# Side-chain changes in a nanobody against a helix-turn-helix protein

An isoleucine, set in a helix among smaller and more polar neighbours, is the most distinctive residue of the site considered here. The target is a helix-turn-helix protein from Alphaproteobacteria, possibly a single domain of it, and the binder is a nanobody. All structures and binding effects below are computed estimates that await experimental confirmation.

Target sequence: MTPDQVLSIREALDLTQAELASVMGYGKAVRVSELERGARKPSPAAERLLKAYAAGYRPDDWPKVVSKKGADNG

Starting nanobody: EVQLVESGGGLVQAGGSLRLSCVASGISLRHEPLAWYRQPPGNERDWVATIIKEFTFYADSVKGRFTVSRDNAKNTLYLQMNSLEPEDTATYYCWDRRLDIWGQGTLVTVSS

This is the structural model for those sequences.
């Protein structure tokens, strides 16, 4: 899975890097940033989870999709 | 408003091929994160394939047999299904993940 694919999935999910880190089980948003810059390659388990999210799977702790009605880091 | 309409379903013999279409109105599919789901008779909807930009993702059960694609000129999402098996019998739905809208579905029946 390429850095561009990781970025494209996160954008399609409408999540921040911090939000994706949370549902990936990462402790910090920098883990997602590293994947998107290509500084690290996602593990096989991370790839499977990203594909599951792209397929529409949502764990119970998925961030509320308040939609993009002017929502930001605030 | 925004609508998705599937077509191309029908009765097909095992081993055969079929191409499903999902035509959008009220929105351009060009940049939409789109998916195909299927609901076998008496079961829950199962994920089949997703297309996000130029990237495609497939359920293990259909990998190598099904191909999802998008034709921006016709504003249409396709699902090419090859080497069909009776287990592929289901109503197939297209889904726009961003808008959370579904088509009405098209029935595919694969006979032995």

Residues are numbered sequentially along each chain, without an antibody numbering scheme. Every change is made in the binder, and each step is compared with the incumbent, the best design so far. The starting design has no dependable modelled position on the target, so its contacts are unknown.

## 1. Position 97

The first step puts lysine in place of Arg97, in CDR3. The change is predicted to weaken binding, and the starting design stays. Lysine keeps the positive charge on a slimmer side chain, but the complex remains too uncertain to show why it fares worse.

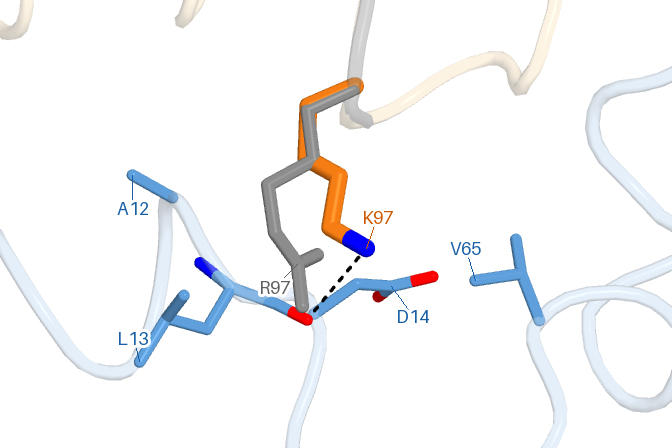
Lysine (orange) in place of Arg97 (gray), with the old binder laid onto the new pose and target Ala12, Leu13 and Asp14 in blue. Here and below, any dashes link polar atoms that lie close in one sampled model; the text counts only contacts that most of the models share.

## 2. Positions 53 and 97

Leucine in place of Lys53, in CDR2, accompanies tyrosine in place of Arg97. In the model, this variant associates less readily than the incumbent. Two positive charges give way to uncharged side chains, yet no reliable placement emerges to explain the loss.

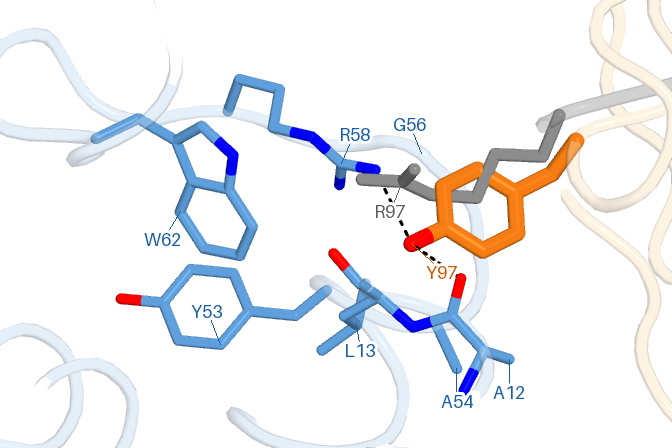
Tyrosine in place of Arg97, with target Ala12, Leu13, Ala54 and Arg58.

## 3. Positions 50, 53 and 57

CDR2 receives phenylalanine in place of Thr50, glutamine in place of Lys53 and methionine in place of Phe57. Should these changes be made, recognition of the target is expected to deteriorate. The binder's position is still unresolved, and no single change can be blamed.

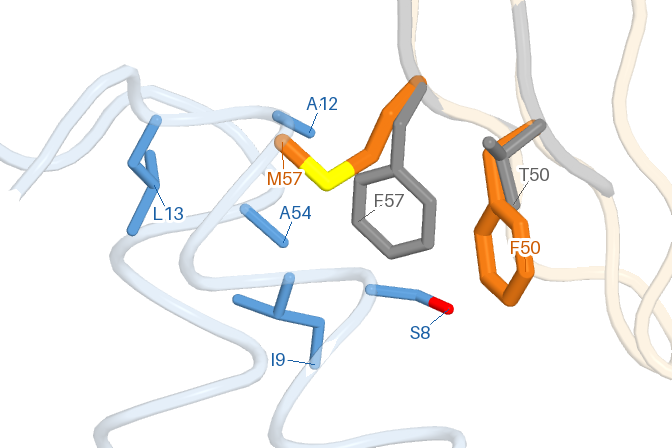
Methionine in place of Phe57 and phenylalanine in place of Thr50, with the old binder laid onto the new pose near target Ile9, Ala12 and Ala54.

## 4. Positions 33, 52 and 57

Alanine in place of Pro33, in CDR1, comes with leucine in place of both Ile52 and Phe57. On this prediction, the three changes would make binding weaker, and the starting design remains the incumbent. All three positions stay nonpolar while changing shape, but there are no trustworthy contacts to interpret.

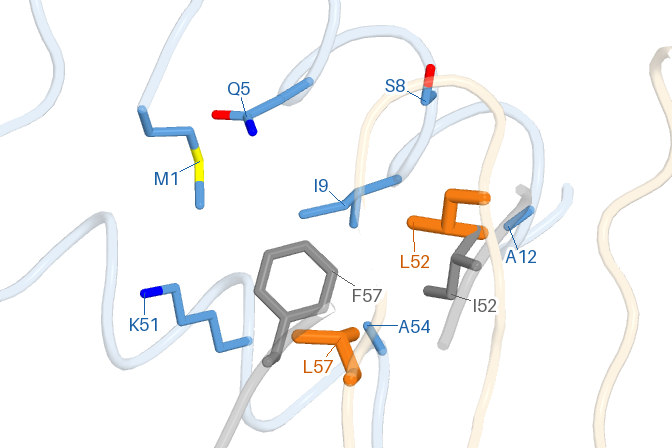
Leucine in place of Ile52 and of Phe57, with target Gln5, Ser8, Ile9 and Ala12.

## 5. Positions 30, 31 and 97

CDR1 takes lysine in place of Arg30 and glycine in place of His31, while CDR3 takes methionine in place of Arg97. Together they greatly improve predicted binding, and all three are carried forward.

A defined complex now appears, with Met97 resting against target Ala54. A flexible, nonpolar side chain plausibly suits that methyl group better than a charged one. Lys30 and Gly31 make no lasting contact, but they may alter the loop's shape, so methionine cannot take sole credit.

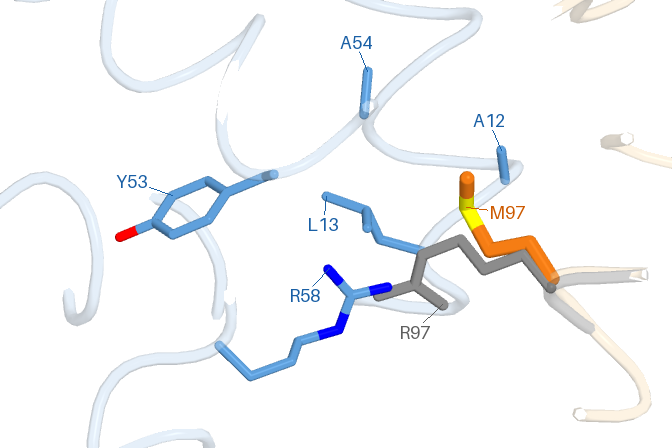
Methionine in place of Arg97, with the old binder laid onto the new pose near target Ala12, Leu13 and Ala54.

## 6. Position 55

This step puts histidine in place of Phe55, a CDR2 residue lying against target Asp4, Gln5 and Ser8. The variant is modelled to associate more readily and becomes the incumbent.

His55 still touches target Asp4 and Gln5, gives up Ser8, and forms a hydrogen bond to Asp4. A polar ring probably suits this polar stretch of helix better than a hydrocarbon one. The gain comes even though binder Glu54 now sits near the like charge of target Asp4.

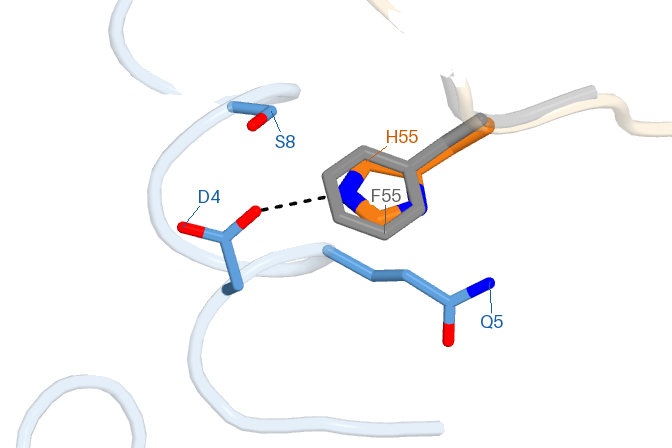
Histidine in place of Phe55, with target Asp4, Gln5 and Ser8.

## 7. Positions 52, 53 and 57

The changes are lysine in place of Ile52, arginine in place of Lys53 and isoleucine in place of Phe57. Ile52 covers target Ser8, Ile9 and Ala12, Lys53 forms a salt bridge with target Glu11, and Phe57 meets target Gln5 and Ile9.

With these changes, recognition is expected to deteriorate sharply. The complex loses its defined arrangement. Forcing a charged lysine onto a largely nonpolar patch is a likely cause, though the other two changes may contribute.

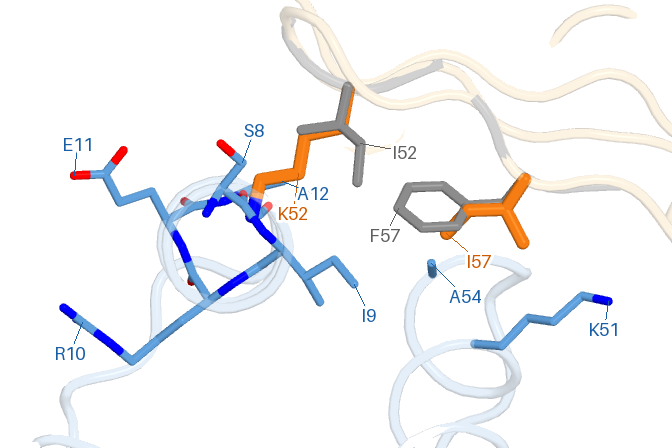
Lysine in place of Ile52 and isoleucine in place of Phe57, laid onto the earlier design's pose near target Ser8, Ile9 and Ala12.

## 8. Positions 57 and 58

Leucine in place of Phe57 is paired with tryptophan in place of Tyr58. The phenylalanine touches target Gln5 and Ile9, and the tyrosine makes a backbone hydrogen bond with target Lys51. On this prediction, the pair would make binding weaker.

Trp58 preserves the backbone bond, and binder Met97 gains contact with target Ala12, but Leu57 reaches only Ile9. Reduced coverage of the helix may explain the loss, although the tryptophan is not tested separately.

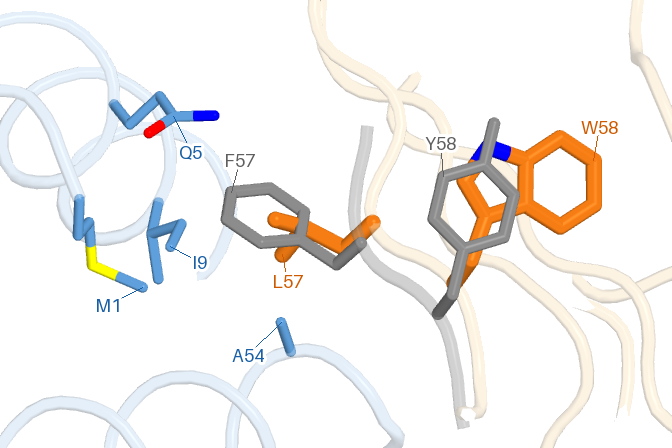
Leucine in place of Phe57 and tryptophan in place of Tyr58, with target Gln5, Ile9 and Ala54.

## 9. Positions 50, 53 and 58

This step introduces asparagine in place of Thr50, leucine in place of Lys53 and lysine in place of Tyr58. Thr50 touches target Ala54 and hydrogen-bonds to its backbone, while Lys53 pairs with target Glu11 and Tyr58 has its backbone bond with target Lys51.

The changes are predicted to weaken binding greatly. No dependable placement survives. Leucine cannot form a salt bridge, asparagine lacks threonine's methyl group, and the new lysine brings like charge toward target Lys51, so any of them could be responsible.

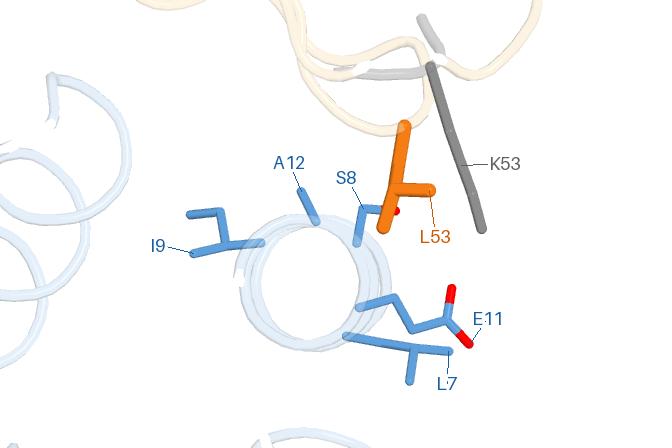
Leucine in place of Lys53, laid onto the earlier design's pose near target Ser8, Glu11 and Ala12.

## 10. Position 57

Tyrosine in place of Phe57 adds a hydroxyl to the ring that contacts target Gln5 and Ile9. The variant is computed to associate far less readily than the incumbent.

Tyr57 keeps Ile9 but loses Gln5. In this setting the hydroxyl may displace the ring without finding a partner, though the contacts hardly account for so large a loss.

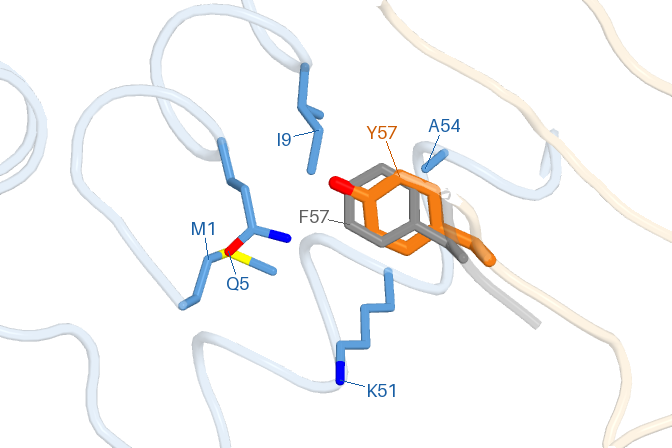
Tyrosine in place of Phe57, with target Gln5, Ile9 and Lys51.

## 11. Positions 53 and 55

Arginine in place of Lys53 accompanies phenylalanine in place of His55. The lysine pairs with target Glu11, and the histidine touches target Gln5 and hydrogen-bonds to Asp4. Should both changes be made, predicted recognition will deteriorate.

Arg53 forms its salt bridge with target Asp4 instead and leans on Ser8. Phe55 recovers its earlier contacts but cannot make the hydrogen bond. Undoing step 6 may be enough to explain the result, leaving arginine's own effect uncertain.

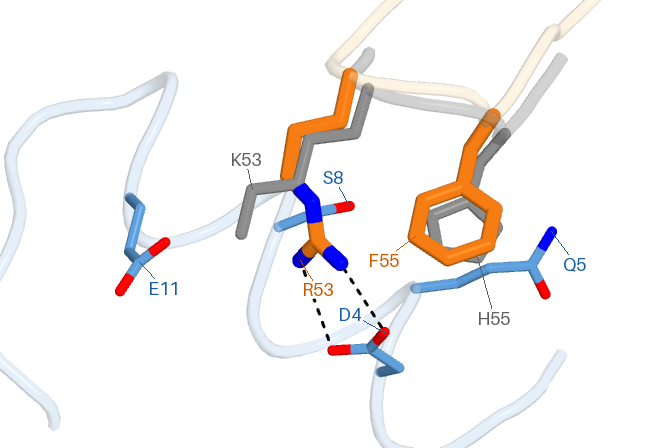
Phenylalanine in place of His55 and arginine in place of Lys53, with target Asp4, Gln5, Ser8 and Glu11.

## 12. Position 33

Alanine in place of Pro33 trims a residue that rests against target Ala12. On this prediction, the change would make binding about the same, and the incumbent keeps its proline.

Ala33 only grazes target Ala12, while binder Met97 now reaches that residue. The methionine may compensate for the contact that is lost.

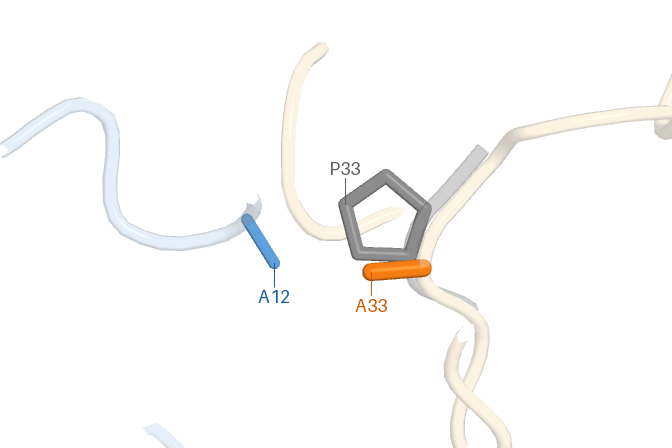
Alanine in place of Pro33, with target Ala12.

## 13. Positions 50 and 57

Isoleucine in place of Thr50 comes with valine in place of Phe57. The threonine hydrogen-bonds to the backbone of target Ala54, and the phenylalanine spans target Gln5 and Ile9. The pair severely weakens computed binding.

The binder can no longer be placed reliably. Isoleucine has no hydroxyl to offer the backbone, and valine is much shorter than the ring, so two supports probably fail together.

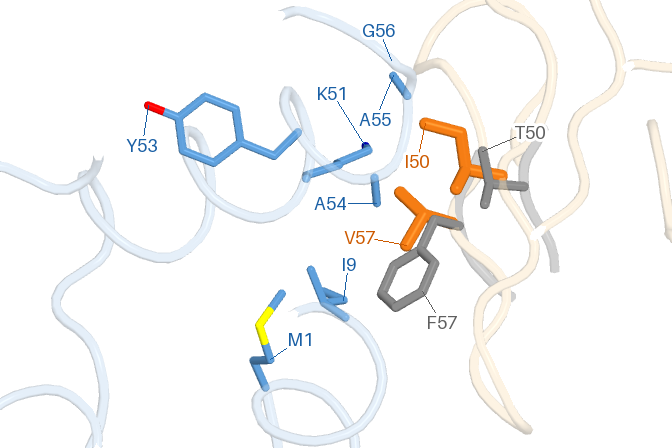
Valine in place of Phe57 and isoleucine in place of Thr50, laid onto the earlier design's pose near target Ile9, Lys51 and Ala54.

## 14. Position 33

Tryptophan in place of Pro33 enlarges the side chain facing target Ala12. In the model, this variant associates far less readily.

Trp33 touches target Ala12, Leu13 and Ala54 and hydrogen-bonds to the Ala54 backbone. However, binder Met97 loses target Ala54 and binder His55 loses its bond to target Asp4, while binder Glu54 moves away from that aspartate. The bulky ring appears to win its own contacts by unseating better ones.

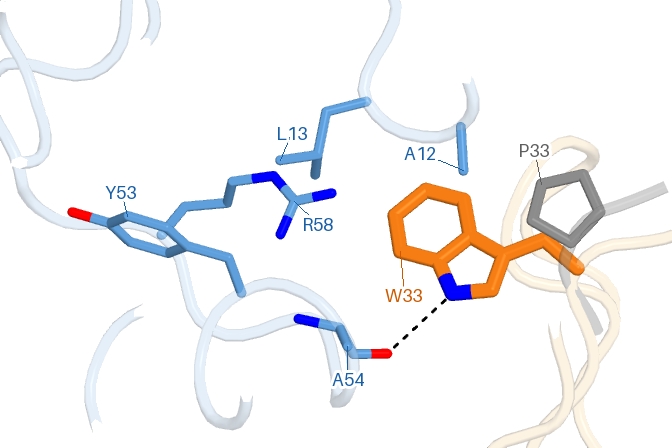
Tryptophan in place of Pro33, with target Ala12, Leu13 and Ala54.

## 15. Positions 54 and 55

Proline in place of Glu54 is combined with phenylalanine in place of His55. The glutamate lies near the like charge of target Asp4, to which the histidine hydrogen-bonds. Should these changes be made, recognition is expected to deteriorate markedly.

Pro54 removes the repulsion but only brushes target Ser8, and Phe55 meets target Asp4, Gln5 and Ser8 without a hydrogen bond. Binder Ile52 gains target Ala54, while binder Lys53 loses its salt bridge to target Glu11. Proline's rigid backbone may distort CDR2, adding to the cost of removing histidine.

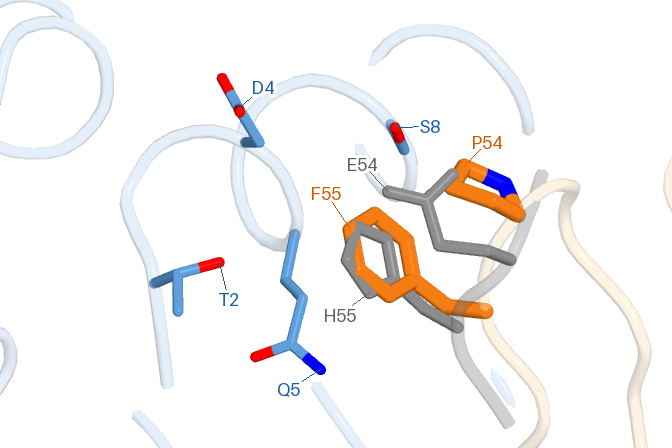
Phenylalanine in place of His55 and proline in place of Glu54, with target Asp4, Gln5 and Ser8.

## 16. Positions 32 and 57

Arginine in place of Glu32, in CDR1, accompanies tyrosine in place of Phe57. The glutamate has no persistent target contact, while the phenylalanine touches target Gln5 and Ile9. On this prediction, the pair would make binding stronger, and both changes enter the incumbent.

Tyr57 now lies against target Ile9 and Lys51. Binder Lys53 forms a salt bridge with target Asp4, Met97 reaches target Ala12, and binder Arg98 hydrogen-bonds to the backbone of target Glu11. Binder His55 keeps its bond to target Asp4 but no longer rests against it, and binder Trp95 leaves target Gly56.

Since tyrosine alone fares badly in step 10, Arg32 makes the difference between the two variants, despite having no steady contact itself. The charge reversal may reshape CDR1 or favor approach to the target's acidic residues. Whether tyrosine helps even here is unknown, because arginine is never tried alone.

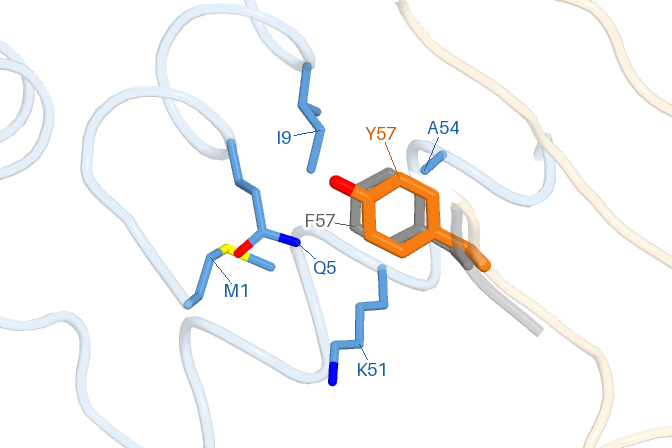
Tyrosine in place of Phe57, with target Gln5, Ile9, Lys51 and Ala54.

## 17. Position 55

Isoleucine in place of His55 replaces the ring that hydrogen-bonds to target Asp4 and touches Gln5. The change is predicted to weaken binding greatly.

The complex becomes ill defined. Like phenylalanine, isoleucine offers the aspartate no side-chain hydrogen bond, which supports the inference that this position needs a polar group.

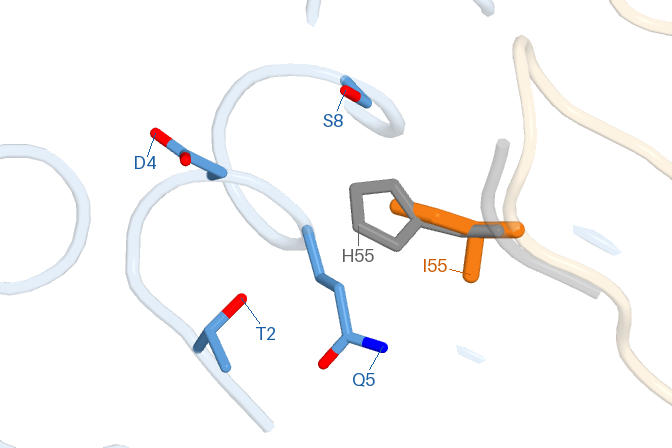
Isoleucine in place of His55, with target Asp4, Gln5 and Ser8.

## 18. Positions 57 and 97

Threonine in place of Tyr57 comes with tryptophan in place of Met97. The tyrosine contacts target Ile9 and Lys51, and the methionine contacts target Ala12 and Ala54. The variant is modelled to associate far less readily, and the incumbent stands.

No reliable arrangement remains. Threonine may be too short to cover target Ile9, and tryptophan too bulky for the space beside the two alanines, but their effects cannot be separated.

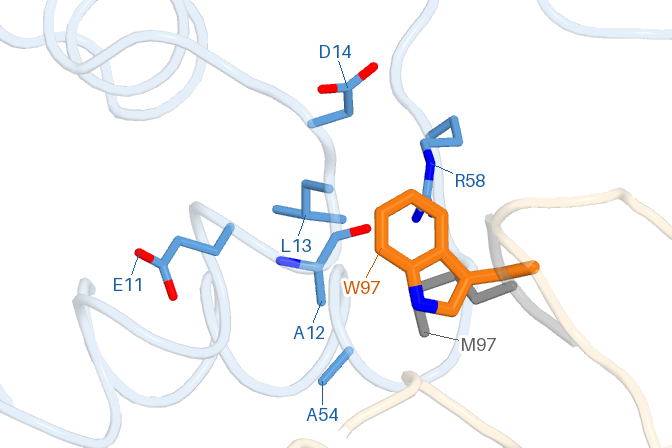
Tryptophan in place of Met97, laid onto the earlier design's pose near target Ala12, Leu13 and Ala54.

## The best design and what the target favors

The best design is that of step 16, which differs from the start by Lys30, Gly31, Arg32, His55, Tyr57 and Met97. Its predicted binding is far better than the starting design's, although the modelled interface is only moderately certain.

Final nanobody: EVQLVESGGGLVQAGGSLRLSCVASGISLKGRPLAWYRQPPGNERDWVATIIKEHTYYADSVKGRFTVSRDNAKNTLYLQMNSLEPEDTATYYCWDMRLDIWGQGTLVTVSS

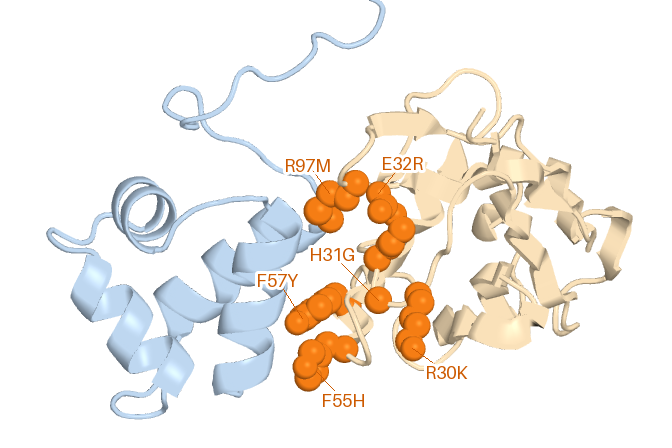
The final complex, with the target in pale blue, the binder in pale orange and the side chains that differ from the start as orange spheres.

The predictions favor a closely fitted nonpolar centre over target Ile9, Ala12 and Ala54. The binder supplies it through Ile52, a flexible Met97, a small residue at position 33 and an aromatic ring at position 57. Phenylalanine is preferred there alongside binder Glu32, and tyrosine succeeds only alongside Arg32. Binder Thr50 and framework Tyr37 hydrogen-bond to the backbone of target Ala54 and Ala55 respectively, and framework Trp47 rests against Ala55.

Around this centre, the predictions favor hydrogen-bond donors and positive charge. Binder His55 and Lys53 engage target Asp4, while binder Arg98, never varied, forms a salt bridge with target Asp14 and bonds to the Glu11 backbone. Binder Glu54 remains near target Asp4, a possible repulsion left unresolved.

The predictions argue against a nonpolar residue at binder position 55 and a bulky one at position 33. Less firmly, because these changes come only in combination, they disfavor charge at position 52, proline at 54, tryptophan at 97, loss of the hydroxyl at 50 and loss of the ring at 57.